The target is a DUF3293 domain-containing protein from Aquimarina.

Target sequence: METSLYNAYLETTYQISQGSLPISLKIGHKNGRFKKWCEEKKVLSWAIITAYNPYSMLCSNVENENRQQILKTYLVQNKLCSINALGVPADANWEAEKSLFIYNLTIDKAKQIGKLFEQNAIVYGNILTPPRLCVLVT

Starting binder: RRPAFPPDRRRARRARRFFKALLGLPPRERRRQLAAYLAAKAPGISDAEIEFFLDQFERRLRQ

Co-folded model of the target and the binder:
């Protein structure tokens, strides 16, 4: 993975839609509110995965919404729970991407989903570690 | 408009080329090639998952 792409992921804020005040995560950073929320909701592991912009190639809004709907339908069929999320880049010139917070899944399953939806990387975490980047392309 | 992250143009071109080539195949061969592609992309993928993506690809062609 190119260094500039890797750094873009590290600088992204991932917002999980939860009530009126979203939970904001950053790769490598602990978040106490998130930890508490995971404990209450019994979230043991999770991934943030988008279907938007495969391999970071910009697609139309129509195409991206279609891809995101396919991801949502895939998750339902495979009995995986999710919550709407948003990847907000640090560079304001870059558009935020709709994403999904998918929980209680293995890292192998999360990587598989990311690869199927043609993503360069996913974000993964569990009760023991802060959010981390899982690179899918070599 | 700019994407959220720098693009991987090489992988994107390869994928686009593959899916474009599928459009030129008879339906049975198209399904076979897509199934093989999915299995290679995601080792350990189940038959049910392959069928899901085959169905989604075909639905998109009808739209």

All structures and binding effects described here are computed predictions, not laboratory measurements.

## Round 1: Q56F

Problem: Can I order Q56F without worrying about losing binding?

Solution: No, binding is predicted to drop. Q56, in the binder's third helix, rests against target I70. Phenylalanine keeps that contact, and binder R2 gains one with target N93, so the contacts do not explain the decline. Q56 stays.

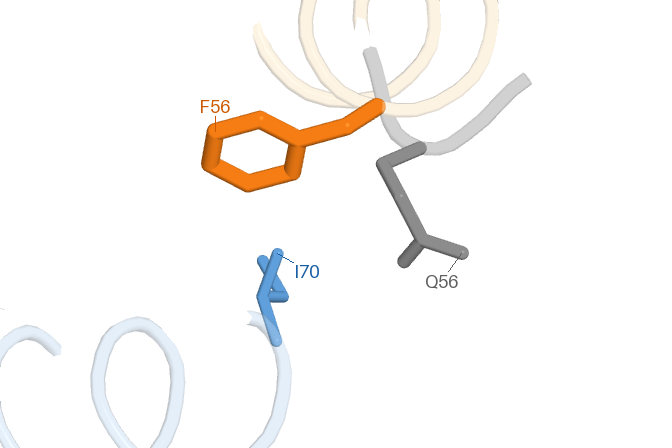
Q56F beside target I70, with the old side chain gray, the new one orange and target residues blue. Throughout, dashed lines are the polar contacts of just the one model drawn; only those that persist from model to model count as bonds in the text.

## Round 2: F53W

Problem: Explain what F53W does to binding.

Solution: It severely impairs predicted binding. F53, also in helix 3, nestles among target Y74, L116 and F117. Tryptophan still reaches L116 and F117 but loses Y74, suggesting that its larger ring fits this hydrophobic patch poorly. F53 stays.

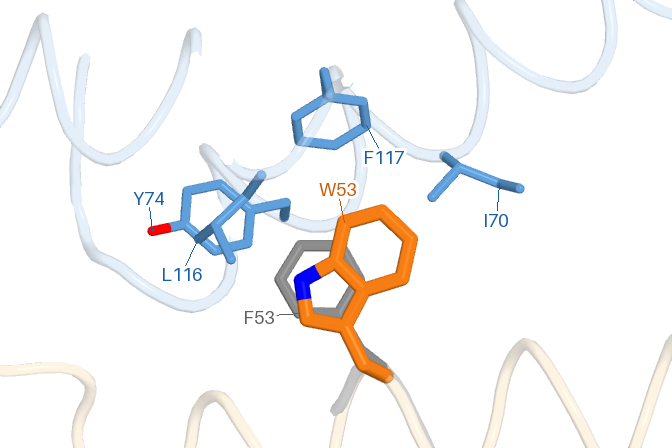
F53W with target I70, Y74, L116 and F117.

## Round 3: R1S

Problem: R1S: keep or toss, binding-wise?

Solution: Either, as predicted binding is about the same. R1, at the tip of the binder's N-terminal loop, forms a salt bridge with target E95, whereas serine only grazes target L58 and E95. A bridge on a loose terminus probably contributes little. The mutation is not carried forward.

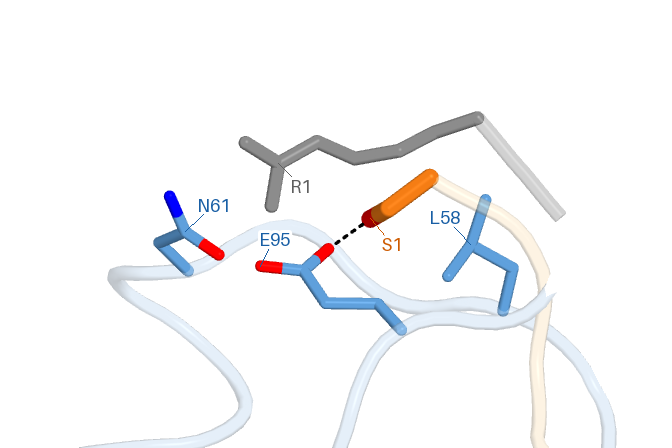
R1S with target L58, N61 and E95.

## Round 4: E49Q

Problem: Does E49Q make this binder stickier to the target?

Solution: No, it is predicted to be far less sticky. E49, in helix 3, lies against target Y74, hydrogen-bonds to it and forms a salt bridge with target K109. Neutral glutamine retains only the hydrogen bond. Elsewhere, binder Y37 gains a hydrogen bond to target E118, and binder A12 leaves target Y55. The missing negative charge is the likeliest cause, and E49 stays.

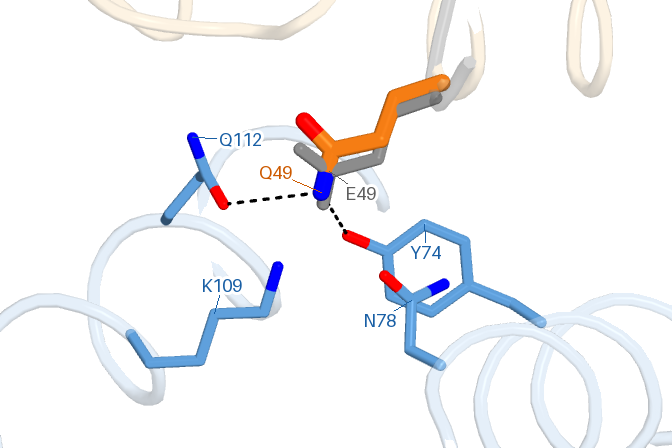
E49Q with target Y74, N78, K109 and Q112.

## Round 5: P7A

Problem: Can I order P7A without worrying about losing binding?

Solution: Yes, binding is expected to hold steady. P7, near the start of helix 1, touches target M57, and alanine does too. The proline ring seems unnecessary for that contact, but with no gain, P7 remains.

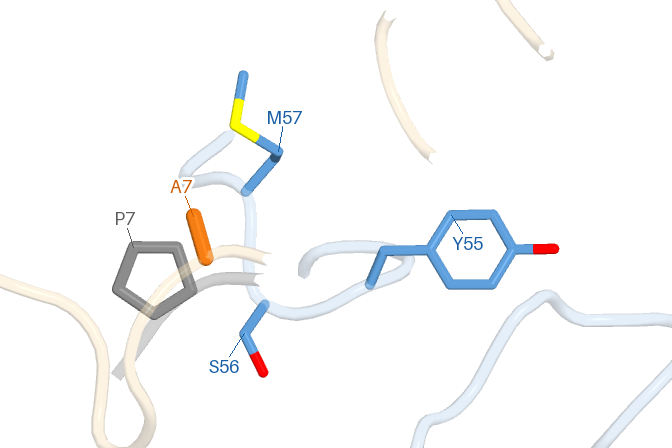
P7A with target Y55, S56 and M57.

## Round 6: A12M

Problem: Explain what A12M does to binding.

Solution: It leaves predicted binding essentially unchanged. A12, in helix 1, meets target Y55 and M57. Methionine trades Y55 for target P54, while binder A42 loses touch with target Q112. The longer side chain appears to rearrange contacts without improving the fit, so A12 remains.

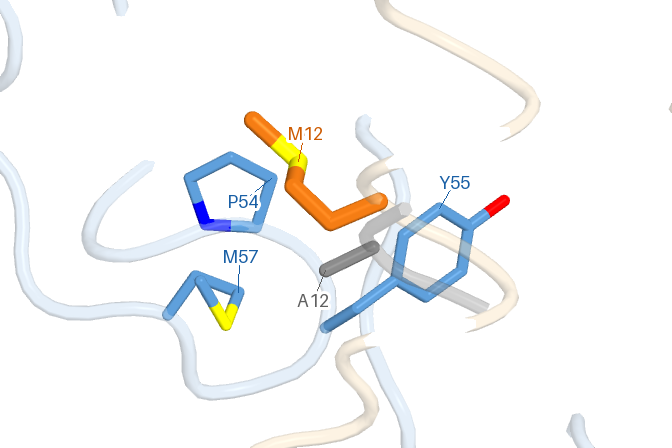
A12M with target P54, Y55 and M57.

## Round 7: A42M

Problem: A42M: keep or toss, binding-wise?

Solution: Toss; predicted binding worsens sharply. A42, in the loop between helices 2 and 3, sits against target Q112 and L116. With methionine, the binder cannot be placed reliably, so its new contacts are unknown. A plausible reading is that this spot has room only for a small side chain.

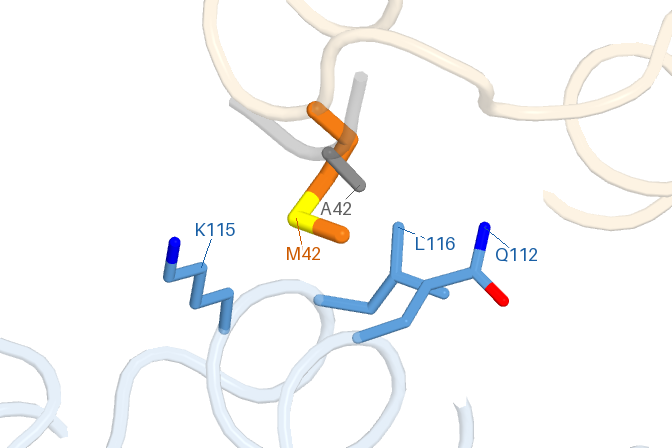
A42M with target Q112, K115 and L116.

## Round 8: R11E

Problem: Does R11E make this binder stickier to the target?

Solution: No, it is predicted to be about equally sticky. R11, in helix 1, touches target Y55 and V137 and hydrogen-bonds to the backbone of target T138. Glutamate keeps only Y55, and binder R60 comes near the likewise positive target R67. The arginine's extra contacts apparently count for little. The mutation is set aside.

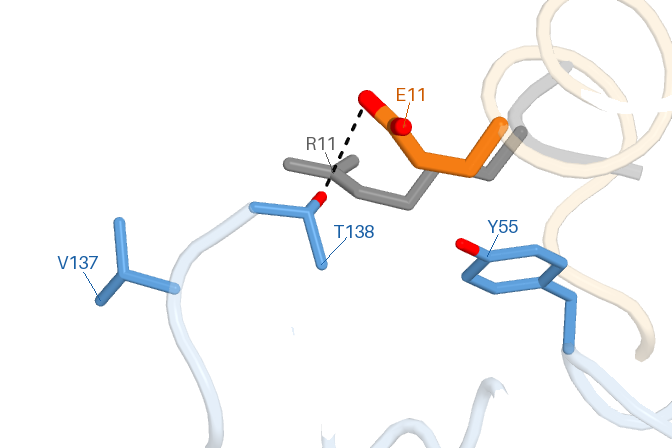
R11E with target Y55, V137 and T138.

## Round 9: F5N

Problem: Can I order F5N without worrying about losing binding?

Solution: Yes, modelled binding holds steady. F5, in the N-terminal loop, leans on target L5, A8 and Y9, while asparagine reaches only L5. Losing the ring at no evident cost suggests that it offers little net benefit. The best design so far is unchanged.

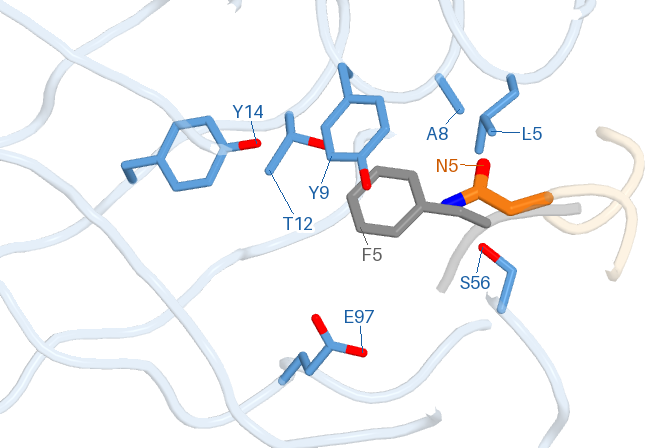
F5N with target L5, A8, Y9, T12, Y14, S56 and E97.

## Round 10: E49H

Problem: Explain what E49H does to binding.

Solution: It greatly impairs predicted binding. E49 engages target Y74 and K109 from helix 3, but the histidine variant has no dependable placement on the target. Like glutamine, histidine offers K109 no negative charge, which strengthens the inference that the salt bridge matters. Its ring may also fit badly. E49 stays.

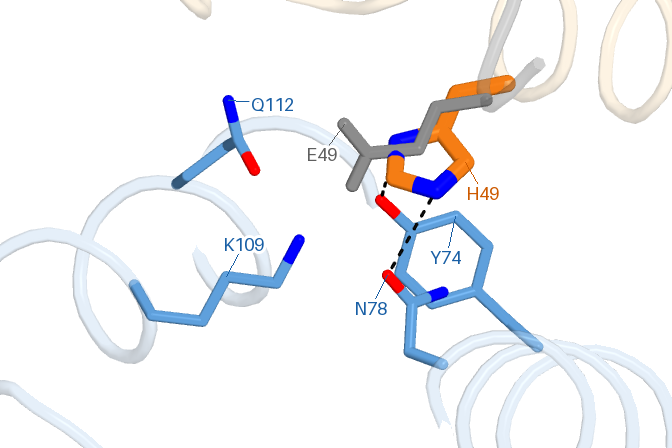
E49H with target Y74, N78, K109 and Q112.

## Round 11: P7T

Problem: P7T: keep or toss, binding-wise?

Solution: Either, since predicted binding hardly moves. Threonine preserves this helix 1 position's contact with target M57, and also touches target S56 and hydrogen-bonds to its backbone. Binder P6 gains target S4, while binder R9 loses M57. As with alanine, the position seems tolerant, and the new bond may merely replace one to water. P7 remains.

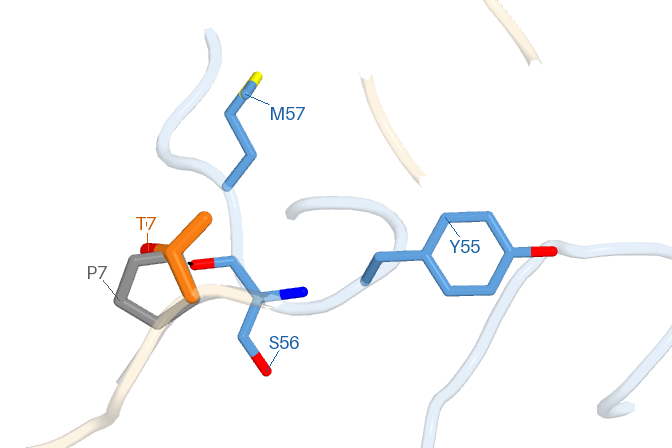
P7T with target Y55, S56 and M57.

## Round 12: F52Y

Problem: Does F52Y make this binder stickier to the target?

Solution: No, its predicted stickiness is about the same. F52, in helix 3, lies along target I70, T73, Y74 and Q77. Tyrosine preserves these contacts and adds hydrogen bonds to the backbone of I70 and Y74, while binder R60 nears the like charge of target R67. The shared aromatic ring probably does the work. F52 remains.

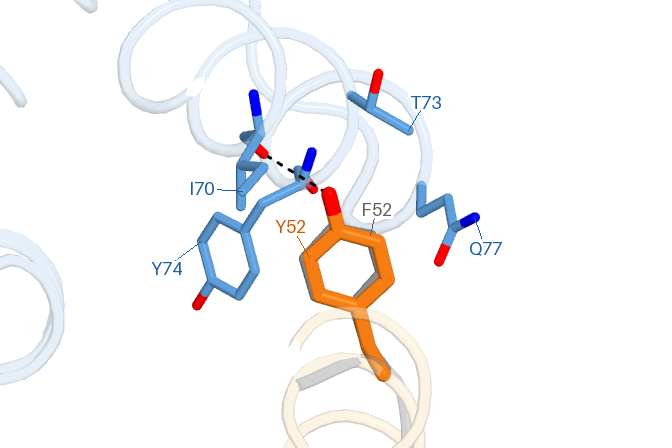
F52Y with target I70, T73, Y74 and Q77.

## Round 13: R2L

Problem: Can I order R2L without worrying about losing binding?

Solution: Yes, binding is predicted to stay level. R2, in the N-terminal loop, rests on target W94 and shares a backbone hydrogen bond with target E95. Leucine keeps only W94. Binder F5 leaves target A8, meets target M1 and N120, and gains a backbone hydrogen bond with target S56. The loop seems to have several comparable arrangements, and R2 remains.

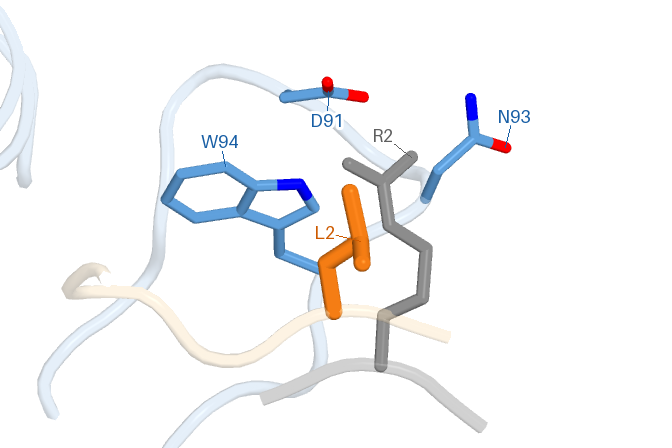
R2L with target D91, N93 and W94.

## Round 14: F5G

Problem: Explain what F5G does to binding.

Solution: It enhances predicted binding. F5 lies against target L5, A8 and Y9, whereas glycine only brushes A8, Y9 and S56. The surrounding loop resettles: binder P3 meets target N53 and S56, and binder A4 meets Y9, although binder P7 leaves target M57. Since asparagine brought no gain, the benefit may come from glycine's backbone freedom more than from removing the ring. F5G is carried forward.

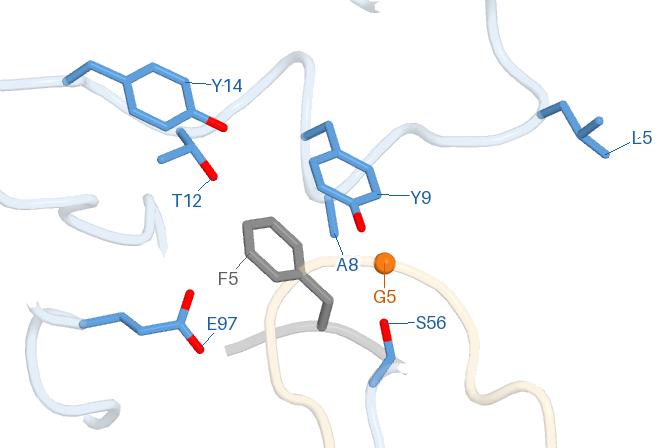
F5G with target L5, A8, Y9, T12, Y14, S56 and E97.

## Round 15: D8S

Problem: D8S, added to F5G: keep or toss, binding-wise?

Solution: Keep; predicted binding improves. D8, in helix 1, touches target Y55 and shares a backbone hydrogen bond with it. Serine instead hydrogen-bonds to target E2 and N120, and the binder shifts. Binder P3 moves from target N53 and S56 to S4 and L5, forming a backbone hydrogen bond with S4, and binder A4 leaves target Y9. A neutral hydroxyl plausibly suits the acidic E2, which would repel aspartate. The best design so far now carries F5G and D8S.

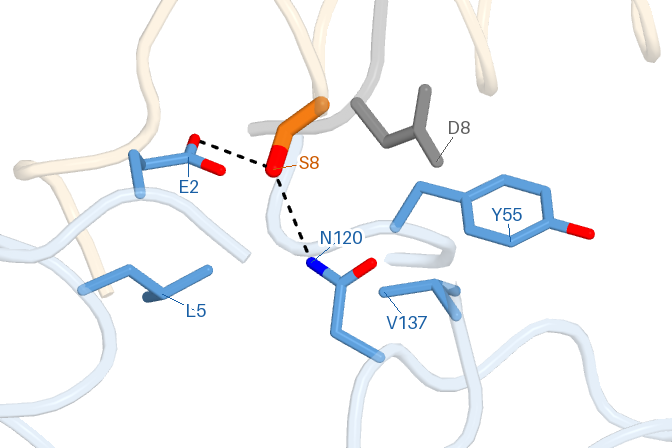
D8S with target E2, L5, Y55, N120 and V137.

## Round 16: F19R

Problem: Does F19R make this binder stickier to the target?

Solution: No, it is expected to be about as sticky as the best design so far. F19, in helix 1, only skims target E118. Arginine forms a salt bridge with E118 but also approaches the positive target R67, so attraction and repulsion may cancel. F19 remains.

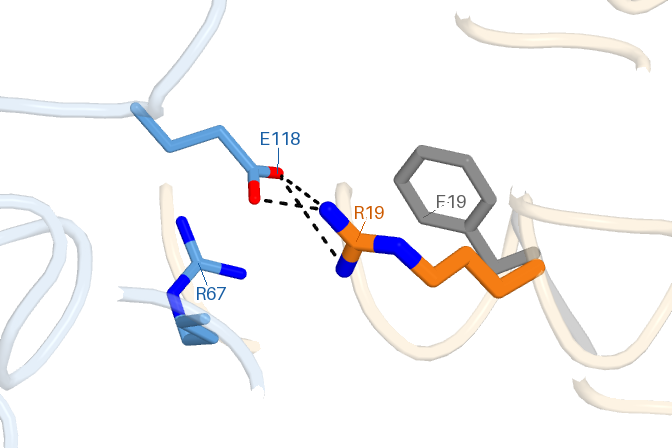
F19R with target R67 and E118.

## Round 17: G5A

Problem: Can I order G5A without worrying about losing binding?

Solution: No, predicted binding falls. In the best design so far, the backbone of loop residue G5 hydrogen-bonds to target E2. Alanine makes no lasting contact, and binder P3 loses its hold on target S4 and L5, though binder S8 gains a backbone hydrogen bond with E2. Even a methyl group seems to disturb this loop arrangement, consistent with a need for glycine's flexibility. G5 stays.

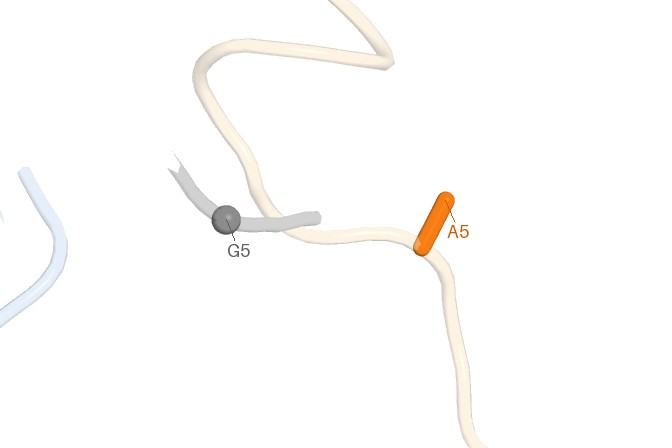
G5A, with the old binder overlaid on the new pose and no target residue near enough to draw.

## Round 18: F52V

Problem: Explain what F52V does to binding.

Solution: It drastically impairs predicted binding. F52 spans target I70, T73, Y74 and Q77, and with valine no trustworthy bound arrangement emerges. Valine is probably too short to cover the surface that phenylalanine and tyrosine both reach, and its branched shape is less suited to helix 3. F52 stays.

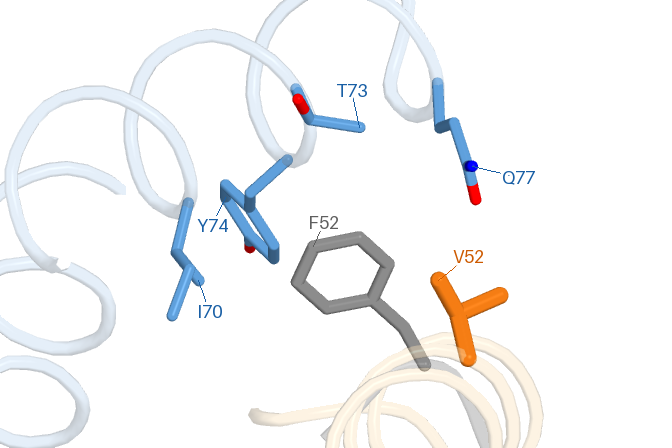
F52V overlaid on the earlier design's pose, with target I70, T73, Y74 and Q77.

## What this target wants

The best design overall carries F5G and D8S. It is predicted to bind far better than the starting binder, and its interface is modelled with confidence.

Final binder: RRPAGPPSRRRARRARRFFKALLGLPPRERRRQLAAYLAAKAPGISDAEIEFFLDQFERRLRQ

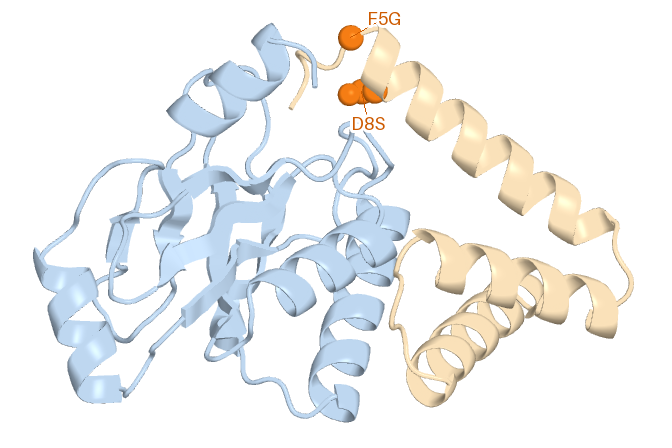
The whole final complex, with the target pale blue, the binder pale orange and the side chains that differ from the start as orange spheres.

The predictions place the most demanding part of the interface on the binder's third helix and the loop before it. They favor a small residue at 42 against target Q112 and L116, and a negative charge at 49 for target K109, beside Y74. Position 52 suits phenylalanine or tyrosine along target I70, T73, Y74 and Q77, and position 53 suits phenylalanine among target Y74, L116 and F117. At 56, glutamine is preferred to phenylalanine.

Near the binder's N-terminus, the predictions favor glycine at 5 and, tested only alongside it, serine at 8. The pair offers hydrogen bonds to target E2 and N120 and appears to let binder P3 settle against target S4 and L5. Binder positions 1, 2, 7, 11, 12 and 19 tolerate the substitutions tried, and added hydrogen bonds or salt bridges there bring no predicted gain.

The changes to avoid, by these predictions, are extra bulk at 42 or 53, loss of the charge at 49, a short side chain in place of the ring at 52, phenylalanine at 56, and even an alanine in place of the glycine at 5.